# Designing a minibinder for ScpB

The target is ScpB from Chloroflexota, a subunit of the SMC-Scp complex that organizes bacterial chromosomes. The sequence used may cover just one domain.

Target sequence: MAQRPRPKPKASMLKRPTADTKFIIDYDWWDKSDLDLKTYLLTRLPIDEDVPAEADTDEVDLVDSETGEVYRVDGFQYIVQTYFSQLPEDFATRTSLVDAVFCVLLANANIPMTAQEIADRVHRPVNTILKTVGGPKIYQGIRPILDE

The binder is a helical protein of 90 residues.

Starting sequence: NSLEKILKKLFKIIDEFLKRARKKMKKKKTLEEKFSAAIVYIEEFFLAYQKFSKLEKKLEDKELREEFGKEFLDFFEEFIEIIEEALESQ

Folding the sequences together gives this model.
Amino acid sequence: MAQRPRPKPKASMLKRPTADTKFIIDYDWWDKSDLDLKTYLLTRLPIDEDVPAEADTDEVDLVDSETGEVYRVDGFQYIVQTYFSQLPEDFATRTSLVDAVFCVLLANANIPMTAQEIADRVHRPVNTILKTVGGPKIYQGIRPILDE
Amino acid sequence: NSLEKILKKLFKIIDEFLKRARKKMKKKKTLEEKFSAAIVYIEEFFLAYQKFSKLEKKLEDKELREEFGKEFLDFFEEFIEIIEEALESQ
Repeated sequence: MAQRPRPKPKASMLKRPTADTKFIIDYDWWDKSDLDLKTYLLTRLPIDEDVPAEADTDEVDLVDSETGEVYRVDGFQYIVQTYFSQLPEDFATRTSLVDAVFCVLLANANIPMTAQEIADRVHRPVNTILKTVGGPKIYQGIRPILDE
Repeated sequence: NSLEKILKKLFKIIDEFLKRARKKMKKKKTLEEKFSAAIVYIEEFFLAYQKFSKLEKKLEDKELREEFGKEFLDFFEEFIEIIEEALESQ
């Protein structure tokens, strides 16, 4: 019987995320998904009690603090980021870990955060973060940024 | 007021969802892909309905509540049309 060929692992599957690995929400993942990001945020996350009047603004200019670049974001995304930046320290006790990581990244304007920074914000061990979102399966677009 | 503004924003998001769902469904090539997408869209629309229902119950103005209820039914009918058209156009 001929030997079965092994599938060759992808480079990203050979690298393991560490506490210093940065994570991000991949919006392209959402675009290719049948899920809808705005509907997901509105229906599943606690953003519904006091929507600011600034929700009427279609786009907002932001400045990347590291590069100085001016970029435009959807007014809804700006409001979501502003809302999540005000979350209480214990918010993660009321949400799933994946949702908590998602919220923390949104509160950081989706600027990449290390697993350790995320773990500190959600008050969970960094190994738990790595086990949950550091694998090859993408949950809610959350993925590690792995060097090549 | 603030509740009315929240409901109007929800409806804008639902309308945009339906437009994107229709576009994505038209790009599906096989019946299997269409069924898989339909299941996802049904769940998303149901959750939007649950959100609408919770907010609607907080409205004290009965006439306004009926007006939003009518508008939500229009979204539901549009959603059903999207699913039916996709499944019929194989």

The site runs roughly from target Trp30 to Asp58, a stretch of helices and loops where acidic residues mix with nonpolar ones such as Leu35 and Leu42.

All structures here are predicted, and every statement about binding comes from scoring them rather than from measurement. Each design applies substitutions to the template, the best binder so far. The first template is the starting sequence, which has no reliable position on the target.

## Lys12Glu, Glu43Asn and Glu44Arg

What happens when binder helix 1 takes Lys12Glu and helix 2 takes Glu43Asn and Glu44Arg?

Result: The design is a poorer predicted binder. Two charges are reversed and one is removed, but neither version docks convincingly, so contacts cannot explain the loss.

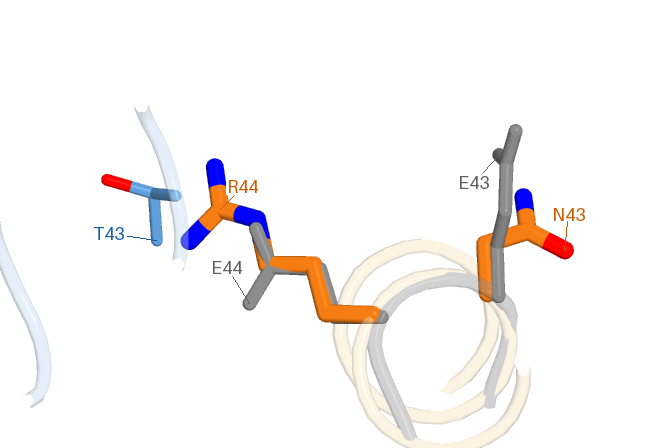
Glu44Arg and Glu43Asn near target Thr43, with the old binder overlaid on the new pose; old side chains are gray, new ones orange and target residues blue. The close-ups each come from a single predicted structure, whose polar contacts are dashed; some don't hold up in repeat predictions, and the text doesn't count them.

## Ile6Thr and Ile13Trp

How do Ile6Thr and Ile13Trp, both in helix 1, affect the binder?

Result: They are predicted to weaken binding. One side chain becomes more polar and the other much bulkier, and the binder's placement stays uncertain.

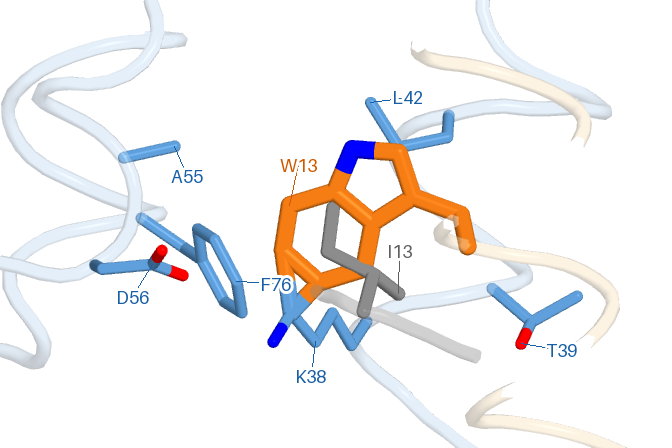
Ile13Trp with target Lys38, Thr39, Leu42 and Phe76.

## Lys51Tyr

What does Lys51Tyr do in helix 2?

Result: It scores below the template. Trading a flexible, charged chain for an aromatic ring yields no dependable pose to interpret.

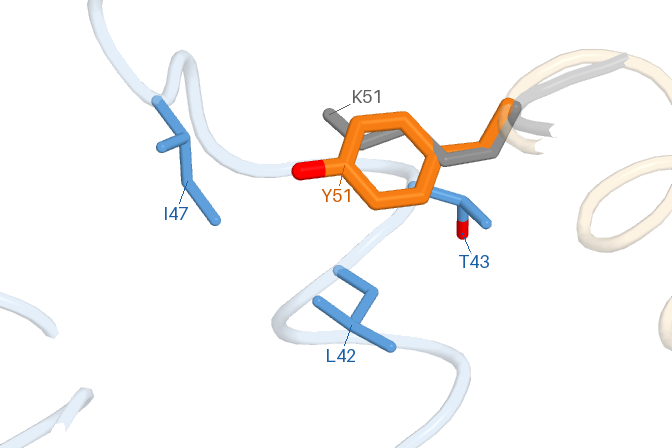
Lys51Tyr near target Leu42, Thr43 and Ile47, with the old binder overlaid on the new pose.

## Ile6Leu and Leu47Ile

How does the binder respond to Ile6Leu in helix 1 and Leu47Ile in helix 2?

Result: The pair is expected to reduce affinity. Only side-chain branching changes, and without a settled pose the cause is unclear.

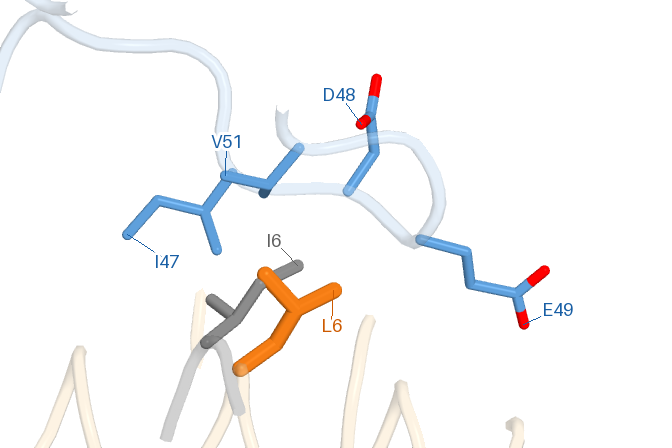
Ile6Leu with target Ile47, Asp48, Glu49 and Val51.

## Lys28Arg

What follows from Lys28Arg, in the loop after helix 1?

Result: This is a poorer predicted binder, although the positive charge is preserved. Neither version is placed firmly enough to show why.

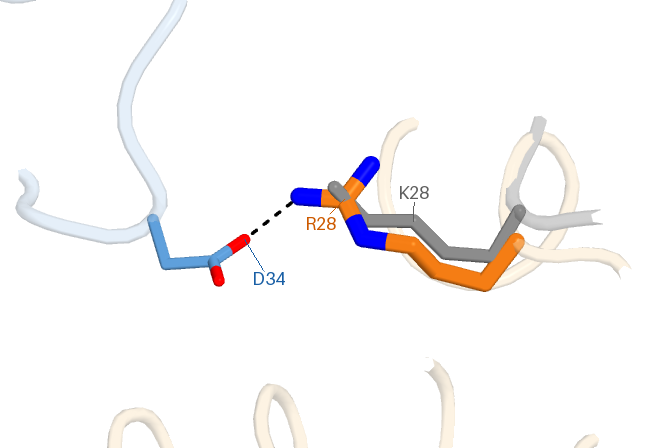
Lys28Arg with target Asp34.

## Leu10Val, Glu43Asp and Lys51Asp

What if Leu10Val in helix 1 joins Glu43Asp and Lys51Asp in helix 2?

Result: The design scores below the template. Extra negative charge may suit an acidic site poorly, but docking remains unresolved and all three side chains also get shorter.

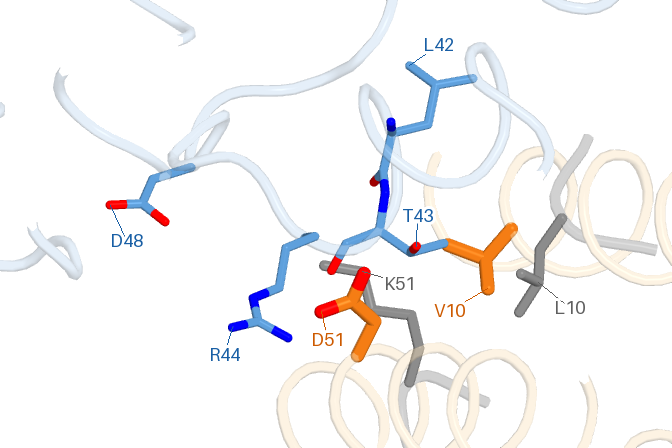
Lys51Asp and Leu10Val with target Leu42, Thr43, Arg44 and Asp48.

## Ile6Tyr, Lys24His and Ala37Arg

How do Ile6Tyr and Lys24His in helix 1 combine with Ala37Arg in helix 2?

Result: Together they are predicted to weaken binding. No trustworthy interface emerges, and no single substitution can be blamed.

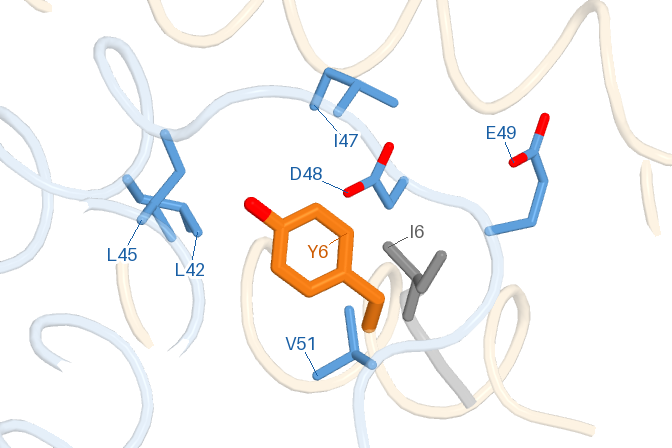
Ile6Tyr with target Leu42, Leu45, Ile47 and Val51.

## Ile6Val and Ala37Gly

What comes of trimming helices 1 and 2 with Ile6Val and Ala37Gly?

Result: Affinity is expected to fall, so the starting sequence remains the template. Glycine tends to destabilize helices, which may contribute, but there are no reliable contacts to consult.

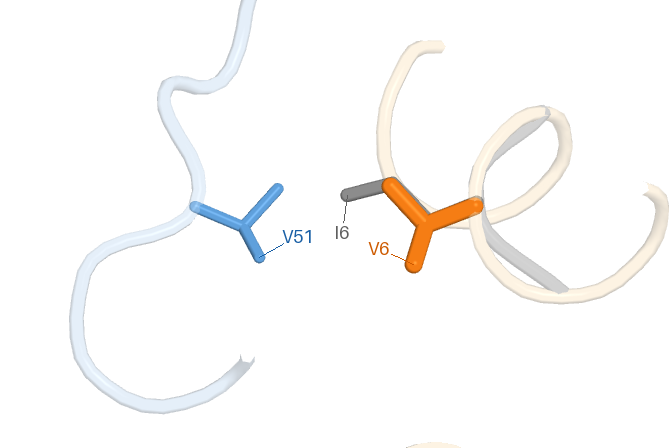
Ile6Val near target Val51, with the old binder overlaid on the new pose.

## Tyr41Phe and Glu71Gln

What is the effect of Tyr41Phe in helix 2 with Glu71Gln in helix 3?

Result: The design is a better predicted binder and becomes the template. The binder now takes a defined position, with Phe41 resting against target Asp34 and Gln71 making no consistent contact. Losing the hydroxyl may let the ring fit more closely, and losing a negative charge may ease the approach to an acidic surface. The two effects cannot be separated.

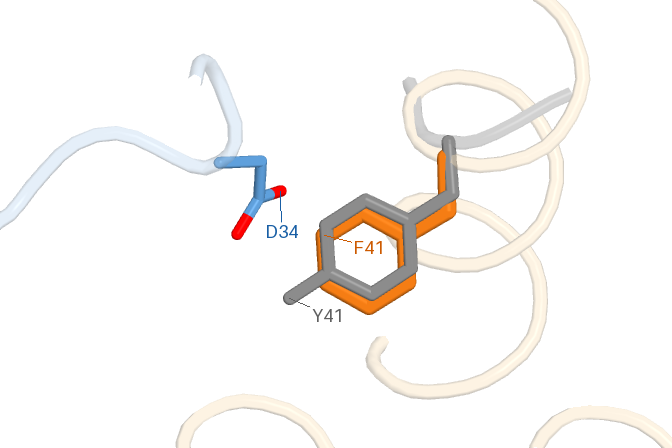
Tyr41Phe with target Asp34.

## Phe17Met, Lys24Leu and Lys54Leu

How do Phe17Met and Lys24Leu in helix 1 fare alongside Lys54Leu in helix 2?

Result: The modelled interface deteriorates sharply, and the defined pose is lost. In the template, Phe17 lies against target Asp36, Lys24 hydrogen-bonds to the backbone of target Ser33 and Leu35, and Lys54 only grazes target Asp48. A leucine side chain cannot donate hydrogen bonds, making Lys24Leu a plausible cause, though the lost ring and the lower positive charge could matter too.

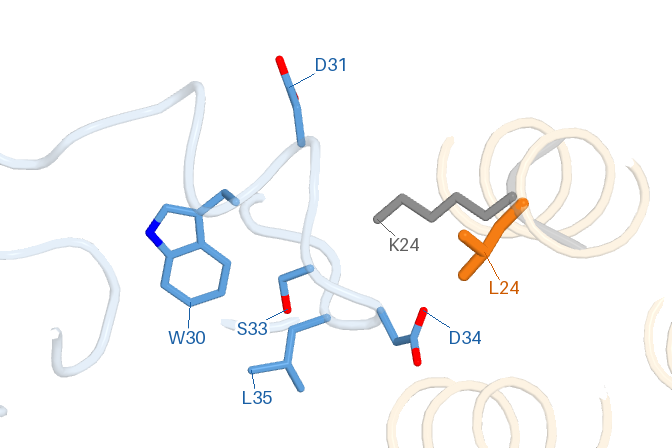
Lys24Leu near target Ser33, Asp34 and Leu35, with the variant overlaid on the template's pose.

## Ile13Val and Glu44Leu

What do Ile13Val in helix 1 and Glu44Leu in helix 2 bring?

Result: They are predicted to weaken binding, and the placement becomes uncertain. In the template, Ile13 nestles against target Lys38, Leu42 and Phe76, while Glu44 sits against target Leu35. Valine offers less packing surface, and leucine removes a polar tip. This design alone cannot say which matters.

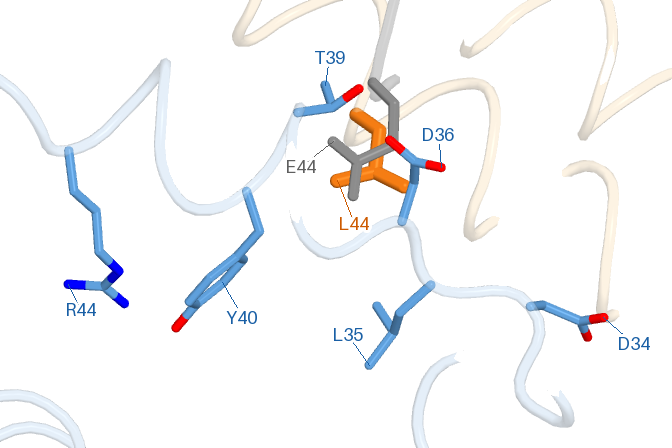
Glu44Leu with target Asp34, Leu35, Asp36 and Thr39.

## Lys9Phe

What does Lys9Phe change in helix 1?

Result: The modelled interface improves, and Phe9 is carried forward. Lys9 merely brushed target Thr57, Asp58, Gly75 and Phe76, whereas the ring packs against target Leu42, Phe76 and Ile79. Covering this hydrophobic patch probably outweighs the packing that binder Lys51 loses with Leu42.

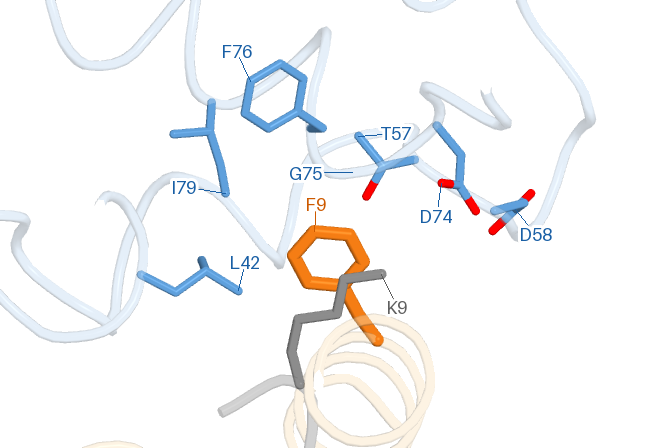
Lys9Phe with target Leu42, Asp58, Phe76 and Ile79.

## Phe9Ile and Phe17Glu

What happens with Phe9Ile and Phe17Glu in helix 1?

Result: This is a far poorer predicted binder, with no dependable pose. Isoleucine may cover target Leu42, Phe76 and Ile79 less well than the ring does. Glu17 also brings a negative charge to where Phe17 met target Asp36, inviting repulsion. Either or both could be responsible.

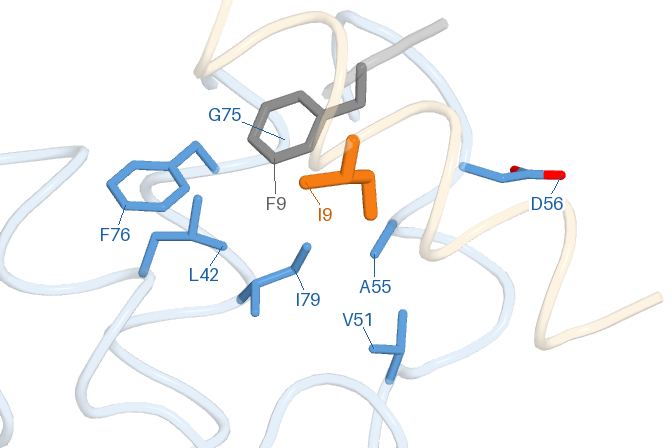
Phe9Ile with target Leu42, Val51, Phe76 and Ile79.

## Lys8Glu

How does the charge reversal Lys8Glu in helix 1 play out?

Result: It scores about level with the template and is not kept. Neither residue contacts the target consistently, which probably explains the indifference.

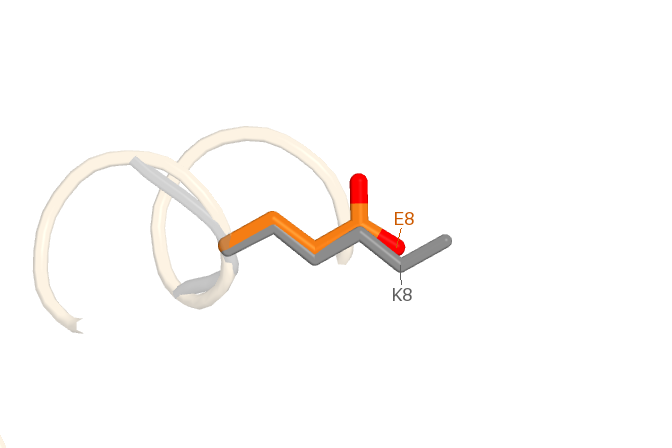
Lys8Glu, with the old binder overlaid on the new pose and no target residue close enough to draw.

## Ser2Arg, Ile13Val and Glu44Gln

What if Ser2Arg and Ile13Val in helix 1 accompany Glu44Gln in helix 2?

Result: The trio is expected to enhance affinity, and all three enter the template. Ser2 had no lasting contact, while Arg2 just reaches target Asp50, Val51 and Pro52. Val13 retains isoleucine's packing against target Lys38 and Leu42.

In the previous template, Glu44 lay against target Leu35 and hydrogen-bonded to the backbone of target Asp36. Gln44 keeps both contacts, packs against Asp36 and adds a backbone hydrogen bond with target Asp34. A neutral amide that can both donate and accept plausibly suits this acidic loop better than glutamate or leucine. Val13's presence here also points to Glu44Leu as the earlier problem, although the templates differ and no substitution is isolated.

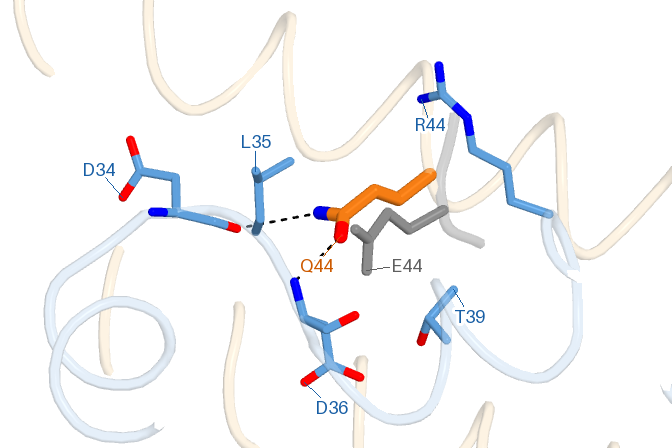
Glu44Gln with target Asp34, Leu35 and Asp36.

## Arg20Lys and Ala48Leu

How do Arg20Lys in helix 1 and Ala48Leu in helix 2 affect the interface?

Result: The design scores above the template, and both are kept. Arg20 formed a salt bridge with target Asp36; Lys20 instead lies against it and hydrogen-bonds to the backbone of target Trp30, Ser33 and Leu35. Ala48 scarcely reached target Thr43, whereas Leu48 packs against both it and Thr39.

Binder Lys24 shifts its hydrogen bonds from the backbone of target Ser33 and Leu35 to that of Asp31 and Lys32, and binder Arg2 settles against target Asp50. The gain may come from the lysines sharing this backbone, from fuller packing at position 48, or both.

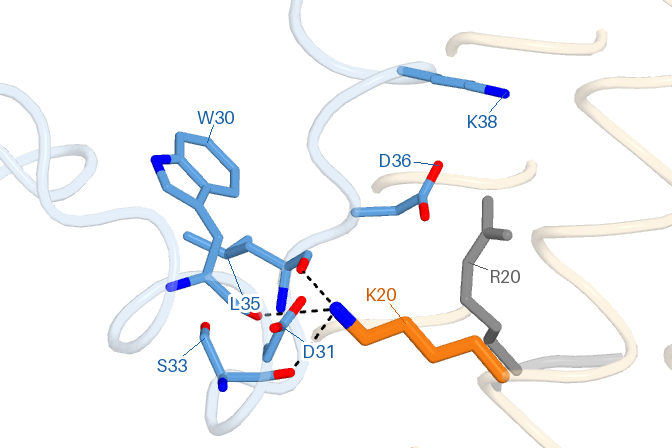
Arg20Lys with target Trp30, Ser33, Leu35 and Asp36.

## The final design

This last template is the best overall, a far better predicted binder than the start, with a confidently modelled interface. It carries Ser2Arg, Lys9Phe, Ile13Val, Arg20Lys, Tyr41Phe, Glu44Gln, Ala48Leu and Glu71Gln.

Final sequence: NRLEKILKFLFKVIDEFLKKARKKMKKKKTLEEKFSAAIVFIEQFFLLYQKFSKLEKKLEDKELREEFGKQFLDFFEEFIEIIEEALESQ

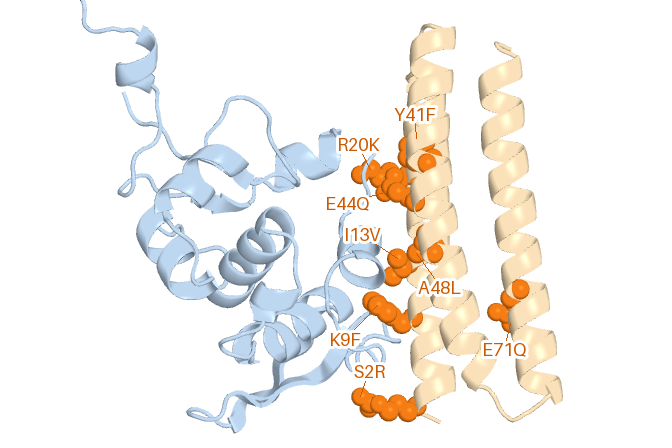
The final complex, with the target pale blue, the binder pale orange and side chains that differ from the start as orange spheres.

## What this target wants from a binder

The predictions favor nonpolar packing on the target's helix around Leu42. Binder Phe9, the only gain from a lone substitution, ends up against Leu42 and Pro52. Val13 meets target Lys38 and Leu42, while Leu47 and Leu48 cover Thr43 and its neighbors. Nearby, binder Ile6 rests on target Asp50 and Ala53.

Along target Trp30 to Asp36, they favor hydrogen-bond donors that reach the backbone: binder Lys20, Lys24 and Gln44. Binder Phe17 and Phe41 add packing against target Asp36 and Asp34, respectively.

Complementary charges complete the modelled interface. Binder Lys12, Lys28 and Lys58 pair with target Asp58, Asp34 and Glu49, respectively, and binder Glu16 pairs with target Lys38. Binder Arg2 and Lys51 hydrogen-bond to the backbone of target Asp50 and Leu42.

The predictions argue against leucine at binder position 24 or 44, losing the rings at 9 and 17, and an acid at 17, though all these were tested in combinations. Replacing Ile6, Lys28 or Lys51 also accompanied lower scores, but only before the binder had a reliable pose, so those warnings are less certain.